# Reviewing a minibinder against MraZ

Target, the transcriptional regulator MraZ from Desulfobulbaceae: MSEQFVRNQPSRFRGRSEHALDGKGRLNVPSRFRDVLLRDYDDRLLITPPWRNCLRIYPLPEWEKMEATLLDKEKKDPRFQKMIRYLIGGSIECQIDKNSRILLPVHLRNLLNLKKDVVMNGMGPFFEIWDKETWEAESIMTEQDFDAFDATLHDLGLF

Starting binder, 84 residues: SKSELTKNPENREILEDLAVIFYYAGAAEALRKATSEQLEKLIEAYKKYSPDELLMFIEFAAADAGGGSDDEILNLLLSFLIDD

The binder's helix 5 lies across a largely nonpolar target surface that includes W51, M66, L70, F80, M83 and F126, bordered by basic R52, R56, K73 and R79. Binder helices 2 to 4 meet the target's C-terminal stretch, from M141 to L158.

All structures and binding effects here are computed, not measured, and may be mistaken. Each step makes replacements in the reference, the best binder so far.

## 1. D64->Y

Scoring of D64->Y places its predicted binding above the starting design's. In helix 5, the aspartate has no lasting target contact, whereas tyrosine lies against target R79. An aromatic ring suits arginine's flat guanidinium group, which may explain the gain. Y64 enters the reference.

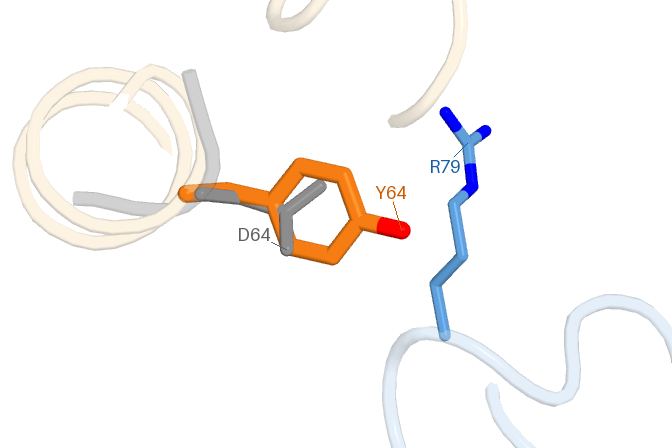
D64->Y beside target R79, with the old side chain gray, the new one orange and target residues blue. Throughout, dashed lines are the polar contacts of just the one model drawn; some don't hold up in repeat predictions, and the text doesn't count them.

## 2. Y23->F and Y64->D

Provided Y23->F and Y64->D are present, the binder's hold is predicted to loosen. In helix 2, F23 keeps the tyrosine's contacts with target M141 and F149 and adds D145. Restoring D64 gives up target R79, the likelier cause given step 1. The reference stands.

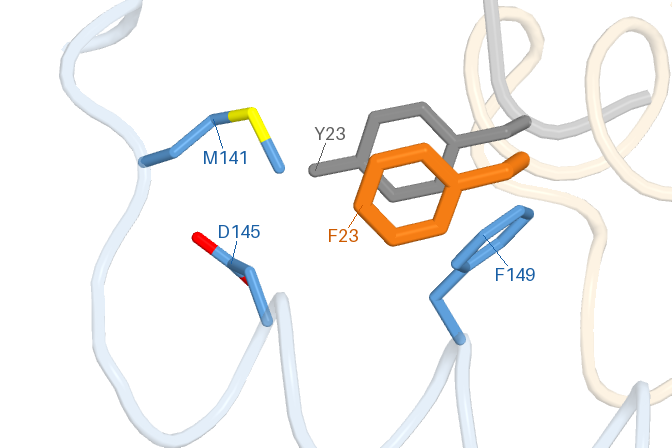
Y23->F with target M141, D145 and F149.

## 3. E53->I, L55->Y and F80->E

Together, E53->I, L55->Y and F80->E make predicted binding far weaker. In the reference, binder E53 hydrogen-bonds to target T69, binder L55 touches target F126, and binder F80 rests on target R79 and F80. The variant cannot be placed reliably, so its contacts are unknown. Putting a charge against an aromatic surface could be costly, but no replacement is isolated, and none is kept.

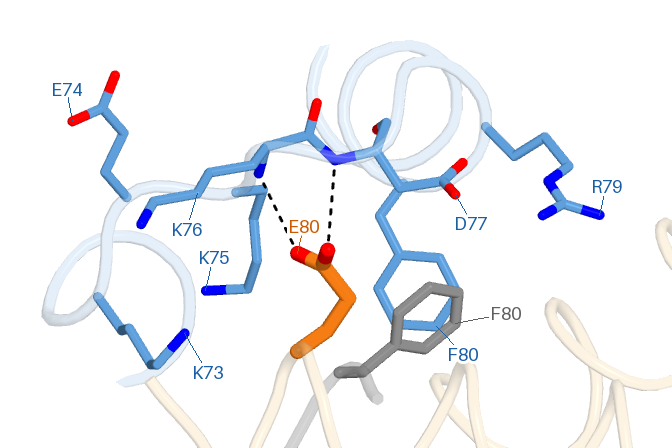
Binder F80->E near target K73, K76, R79 and F80.

## 4. D52->A and F80->L

Scoring puts D52->A with F80->L above the reference in predicted binding. In helix 5, A52 still touches target P125 and lets go of M66, while removing a negative charge near target E62. In helix 6, L80 retains the contact with target F80 and the backbone hydrogen bond to K73, but leaves R79. Relief of repulsion is plausible, though either replacement could contribute. Both carry forward.

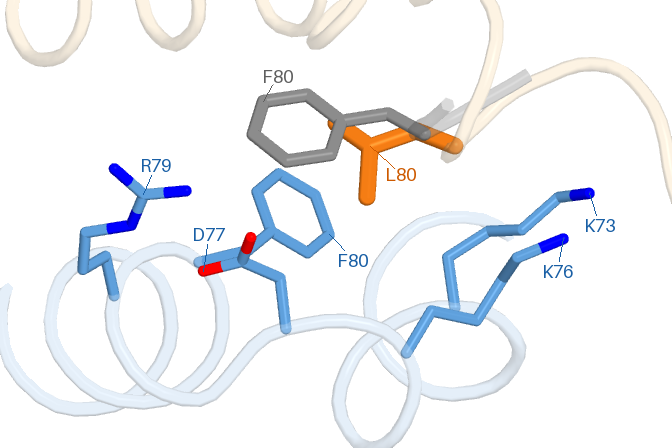
Binder F80->L near target K73, R79 and F80.

## 5. Y23->F, F57->L and F60->M

With Y23->F, F57->L and F60->M present, the modelled hold tightens. F23 again adds target D145. In helix 5, L57 only grazes target L70 and K73, where phenylalanine made fuller contact. M60 keeps target F80 and M83, drops R79 and reaches W51, L70 and I84. Flexible methionine may fit this nonpolar pocket better than a rigid ring, although the gain belongs to the trio. All three join the reference.

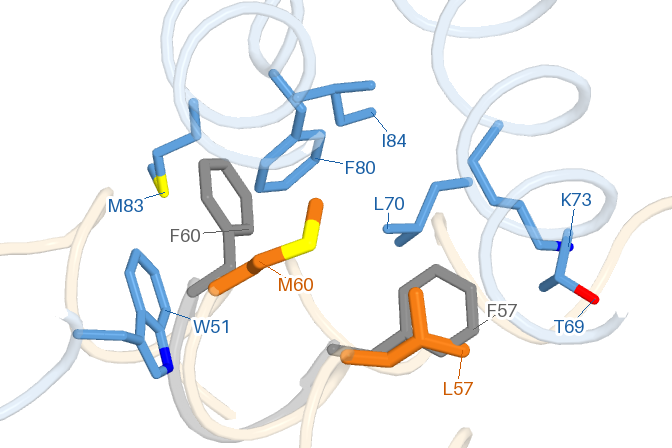
F60->M and F57->L among target W51, L70, K73, F80, M83 and I84.

## 6. R12->N and Y49->E

R12->N and Y49->E make binding weaker in the model. N12, in helix 2, touches target L158 as arginine does. The loop residue Y49 lies against target T69 and K73 and hydrogen-bonds to the lysine; glutamate offers only a salt bridge to K73. An exposed charge pair may be poor compensation for the ring's packing. Neither is kept.

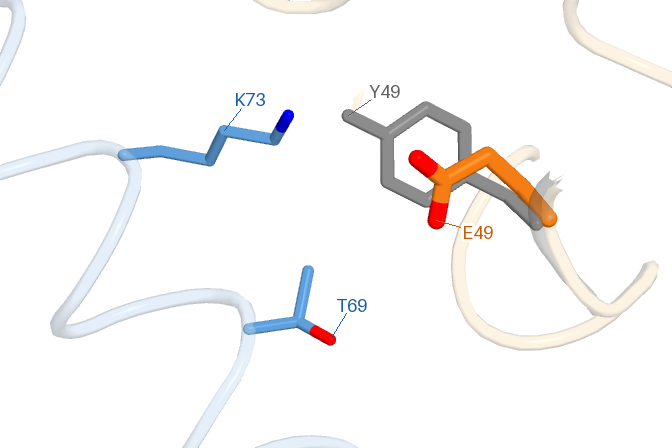
Y49->E with target T69 and K73.

## 7. A28->L and R32->K

Scoring leaves A28->L with R32->K about level with the reference in predicted binding. Both sit in helix 3. L28 trades a backbone hydrogen bond to target T152 for packing against A148, F149 and T152. K32 preserves the salt bridge to target D155 but loses A151. Gains and losses may cancel, and the reference is unchanged.

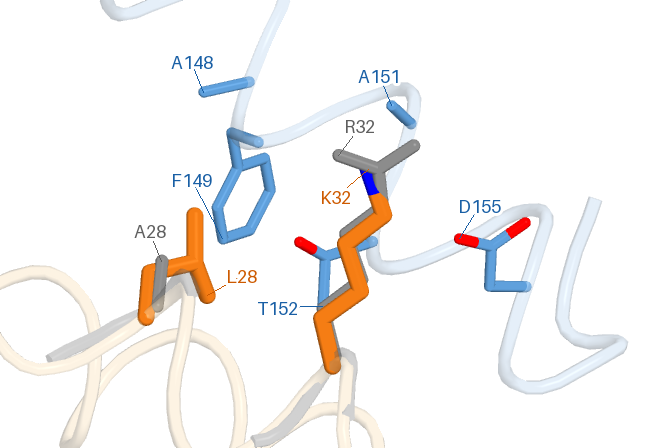
R32->K and A28->L along target A148, F149, A151, T152 and D155.

## 8. E53->P

Provided E53->P is present, the hold is expected to loosen. Proline still touches target M66 and T69 but cannot supply glutamate's hydrogen bond to T69. It also lacks a backbone NH and may disturb helix 5. E53 stays.

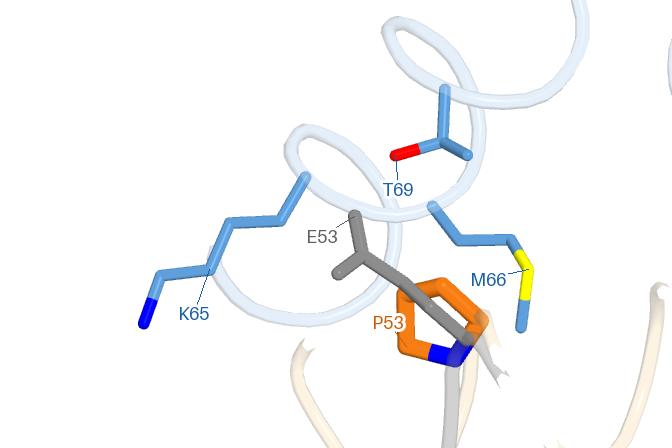
E53->P beside target K65, M66 and T69.

## 9. A28->E and M60->V

A28->E with M60->V makes predicted binding weaker. E28 keeps the backbone hydrogen bond to target T152. V60 touches target F80 and M83 but no longer reaches W51, L70 or I84. Short, branched valine probably underfills the pocket and is less suited to a helix, though the new charge at 28 may also matter. Both are discarded.

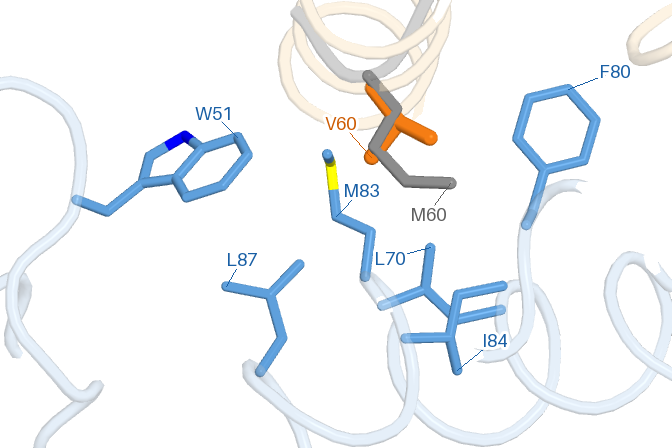
M60->V among target W51, L70, F80, M83 and I84.

## 10. Y64->G and L80->Y

Scoring of Y64->G with L80->Y places predicted binding below the reference's. Glycine makes a backbone hydrogen bond to target R79 but surrenders the ring's packing on R79, F80 and M83. Binder Y80 picks up target K76 and a hydrogen bond to D77. These additions apparently cannot offset losing Y64, a reading consistent with step 1. The reference stands.

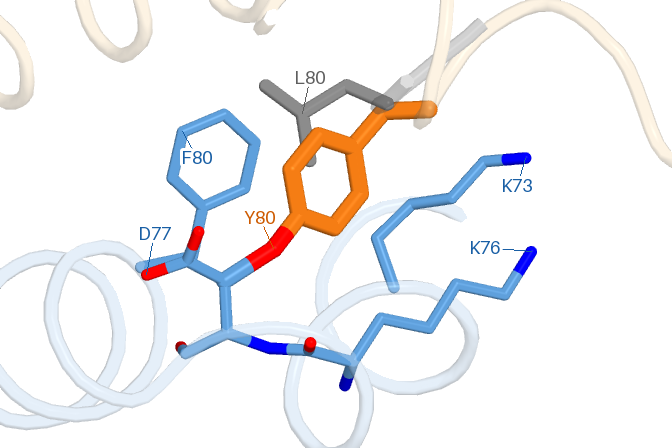
L80->Y with target K73, K76, D77 and F80.

## 11. A52->L and L81->V

With A52->L and L81->V in place, the computed hold loosens. L52 extends beyond target P125 to Y58, M66 and F126, while binder position 81 only brushes target K73 with either side chain. The contacts do not explain the decline; crowding at 52 is one possibility. Neither is retained.

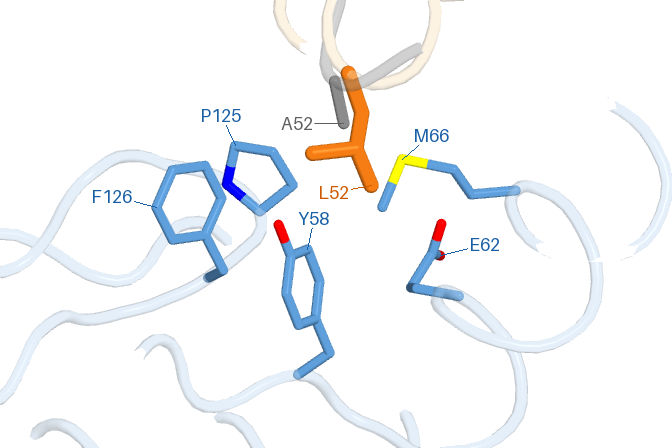
A52->L near target Y58, M66, P125 and F126.

## 12. Y49->R, L55->F and A63->F

Y49->R, L55->F and A63->F make modelled binding weaker. R49 exchanges tyrosine's packing and hydrogen bond for a positive charge near target K73. In helix 5, F55 spreads from target F126 to M123 and P125, and F63 touches target M83 as alanine does. Binder M60 also loses target W51. Repulsion and added bulk are both plausible causes, and the set is dropped.

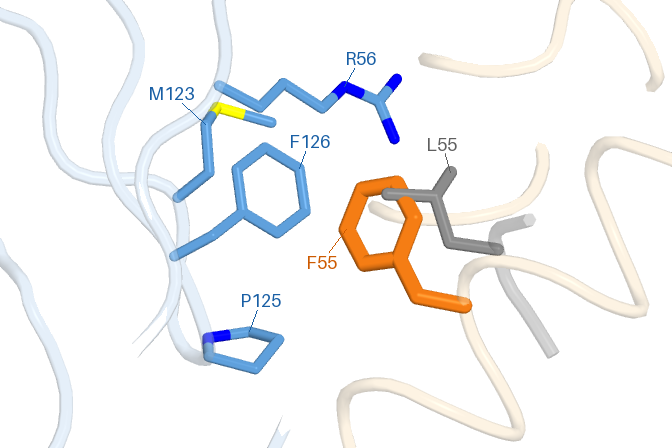
L55->F with target R56, M123, P125 and F126.

## 13. G26->E and L31->F

Scoring puts G26->E with L31->F roughly level with the reference in predicted binding. In a loop, E26 forms a salt bridge with target R52, which glycine hardly reaches. In helix 3, F31 keeps leucine's partners, target T152 and L156. However, binder L15 loses target L158 and binder L39 loses target L156, perhaps offsetting the new bridge. Neither replacement carries forward.

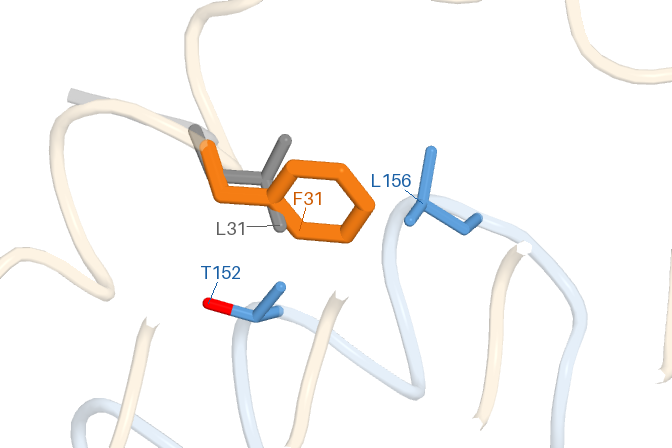
L31->F against target T152 and L156.

## 14. E59->W

Provided E59->W is present, the hold is predicted to loosen sharply. From helix 5, glutamate forms salt bridges with target R52 and R56 and a hydrogen bond with W51. Tryptophan touches all three but makes none of those bonds, and binder Y24 loses its backbone hydrogen bond to target R52. This single replacement suggests that the arginine pair needs a compact acidic partner. E59 stays.

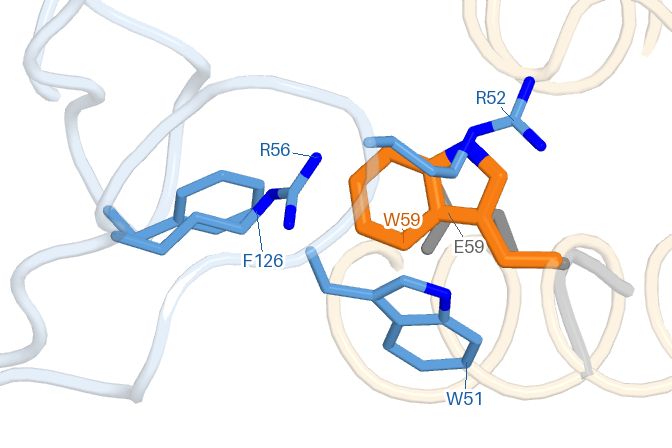
E59->W with target W51, R52, R56 and F126.

## 15. F23->Q, M56->I and L81->I

F23->Q, M56->I and L81->I leave predicted binding much the same. Q23 keeps target F149 but loses M141 and D145. In helix 5, I56 matches methionine's contacts with target W51, M66 and L87, and I81 remains marginal to target K73. The ring at 23 seems dispensable in this combination. The reference holds.

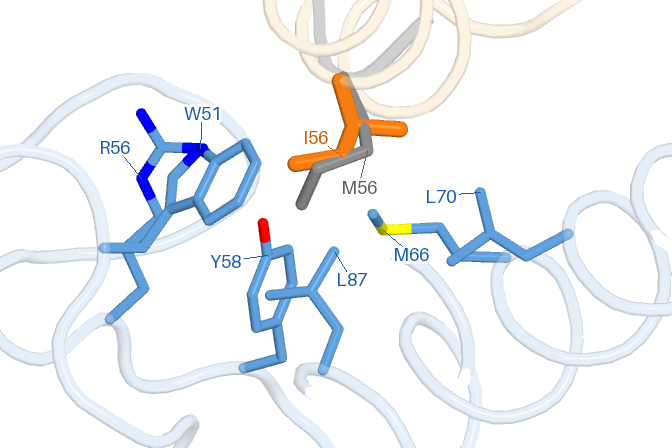
M56->I among target W51, M66, L70 and L87.

## 16. L55->F, A61->N and D84->Q

Scoring of L55->F, A61->N and D84->Q places predicted binding below the reference's. F55 again adds target M123 and P125. N61 only skims target R79 and F80, and terminal Q84 loses a faint contact with target K76. Binder E59 loses its hydrogen bond to target W51. The larger ring may disturb nearby packing, or asparagine may weaken helix 5. None is kept.

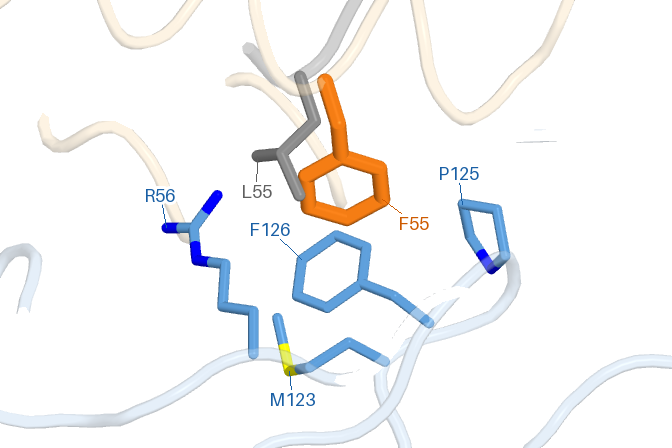
L55->F beside target R56, M123, P125 and F126.

## 17. F23->W

With F23->W present, the modelled hold stays about the same. Tryptophan adds target A148 to M141, D145 and F149, but binder A28 and L31 lose their contacts with target T152. Extra bulk seems to redistribute contact without improving it, so F23 remains.

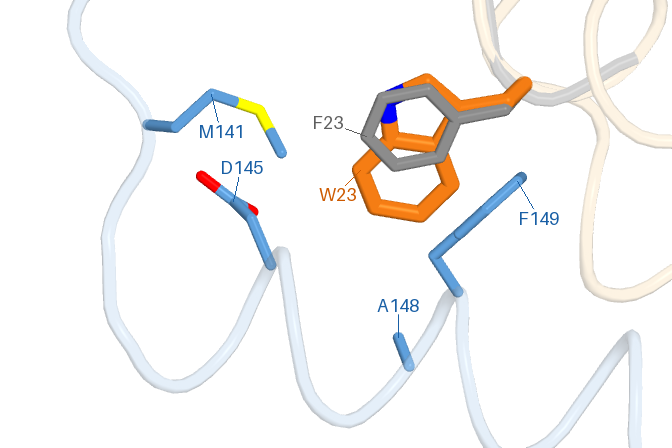
F23->W with target M141, D145, A148 and F149.

## What the target wants

The best design is the reference from step 5, with Y23->F, D52->A, F57->L, F60->M, D64->Y and F80->L. Its modelled interface is confident, and its predicted binding is far better than the start's.

Final binder: SKSELTKNPENREILEDLAVIFFYAGAAEALRKATSEQLEKLIEAYKKYSPAELLMLIEMAAAYAGGGSDDEILNLLLSLLIDD

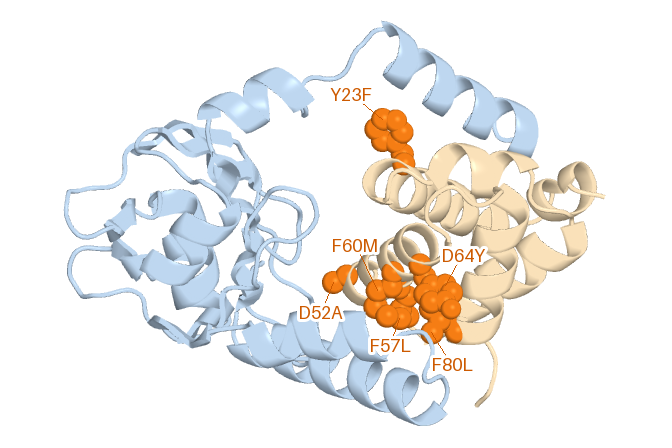
The final complex, with the target pale blue, the binder pale orange and side chains that differ from the start as orange spheres.

The predictions favor an interface centered on binder helix 5. Single replacements give the clearest evidence: glutamate at 59 for target W51, R52 and R56, tyrosine at 64 against target R79, and glutamate over proline at 53 beside target T69.

Grouped replacements more tentatively favor a long, flexible nonpolar side chain at binder 60, a small neutral one at 52, leucine at 55 and 80, and tyrosine at 49 against target K73. Binder 56 accepts methionine or isoleucine. Facing the target's C-terminal stretch, binder 23, 28, 31 and 32 tolerate some variation without a clear gain.

The models discourage removing the acid at binder 59 or the ring at 64. Charge at 49, valine at 60 and extra bulk at 52 or 55 also warrant caution, since they appear only in designs predicted to bind less well, even where they add contacts.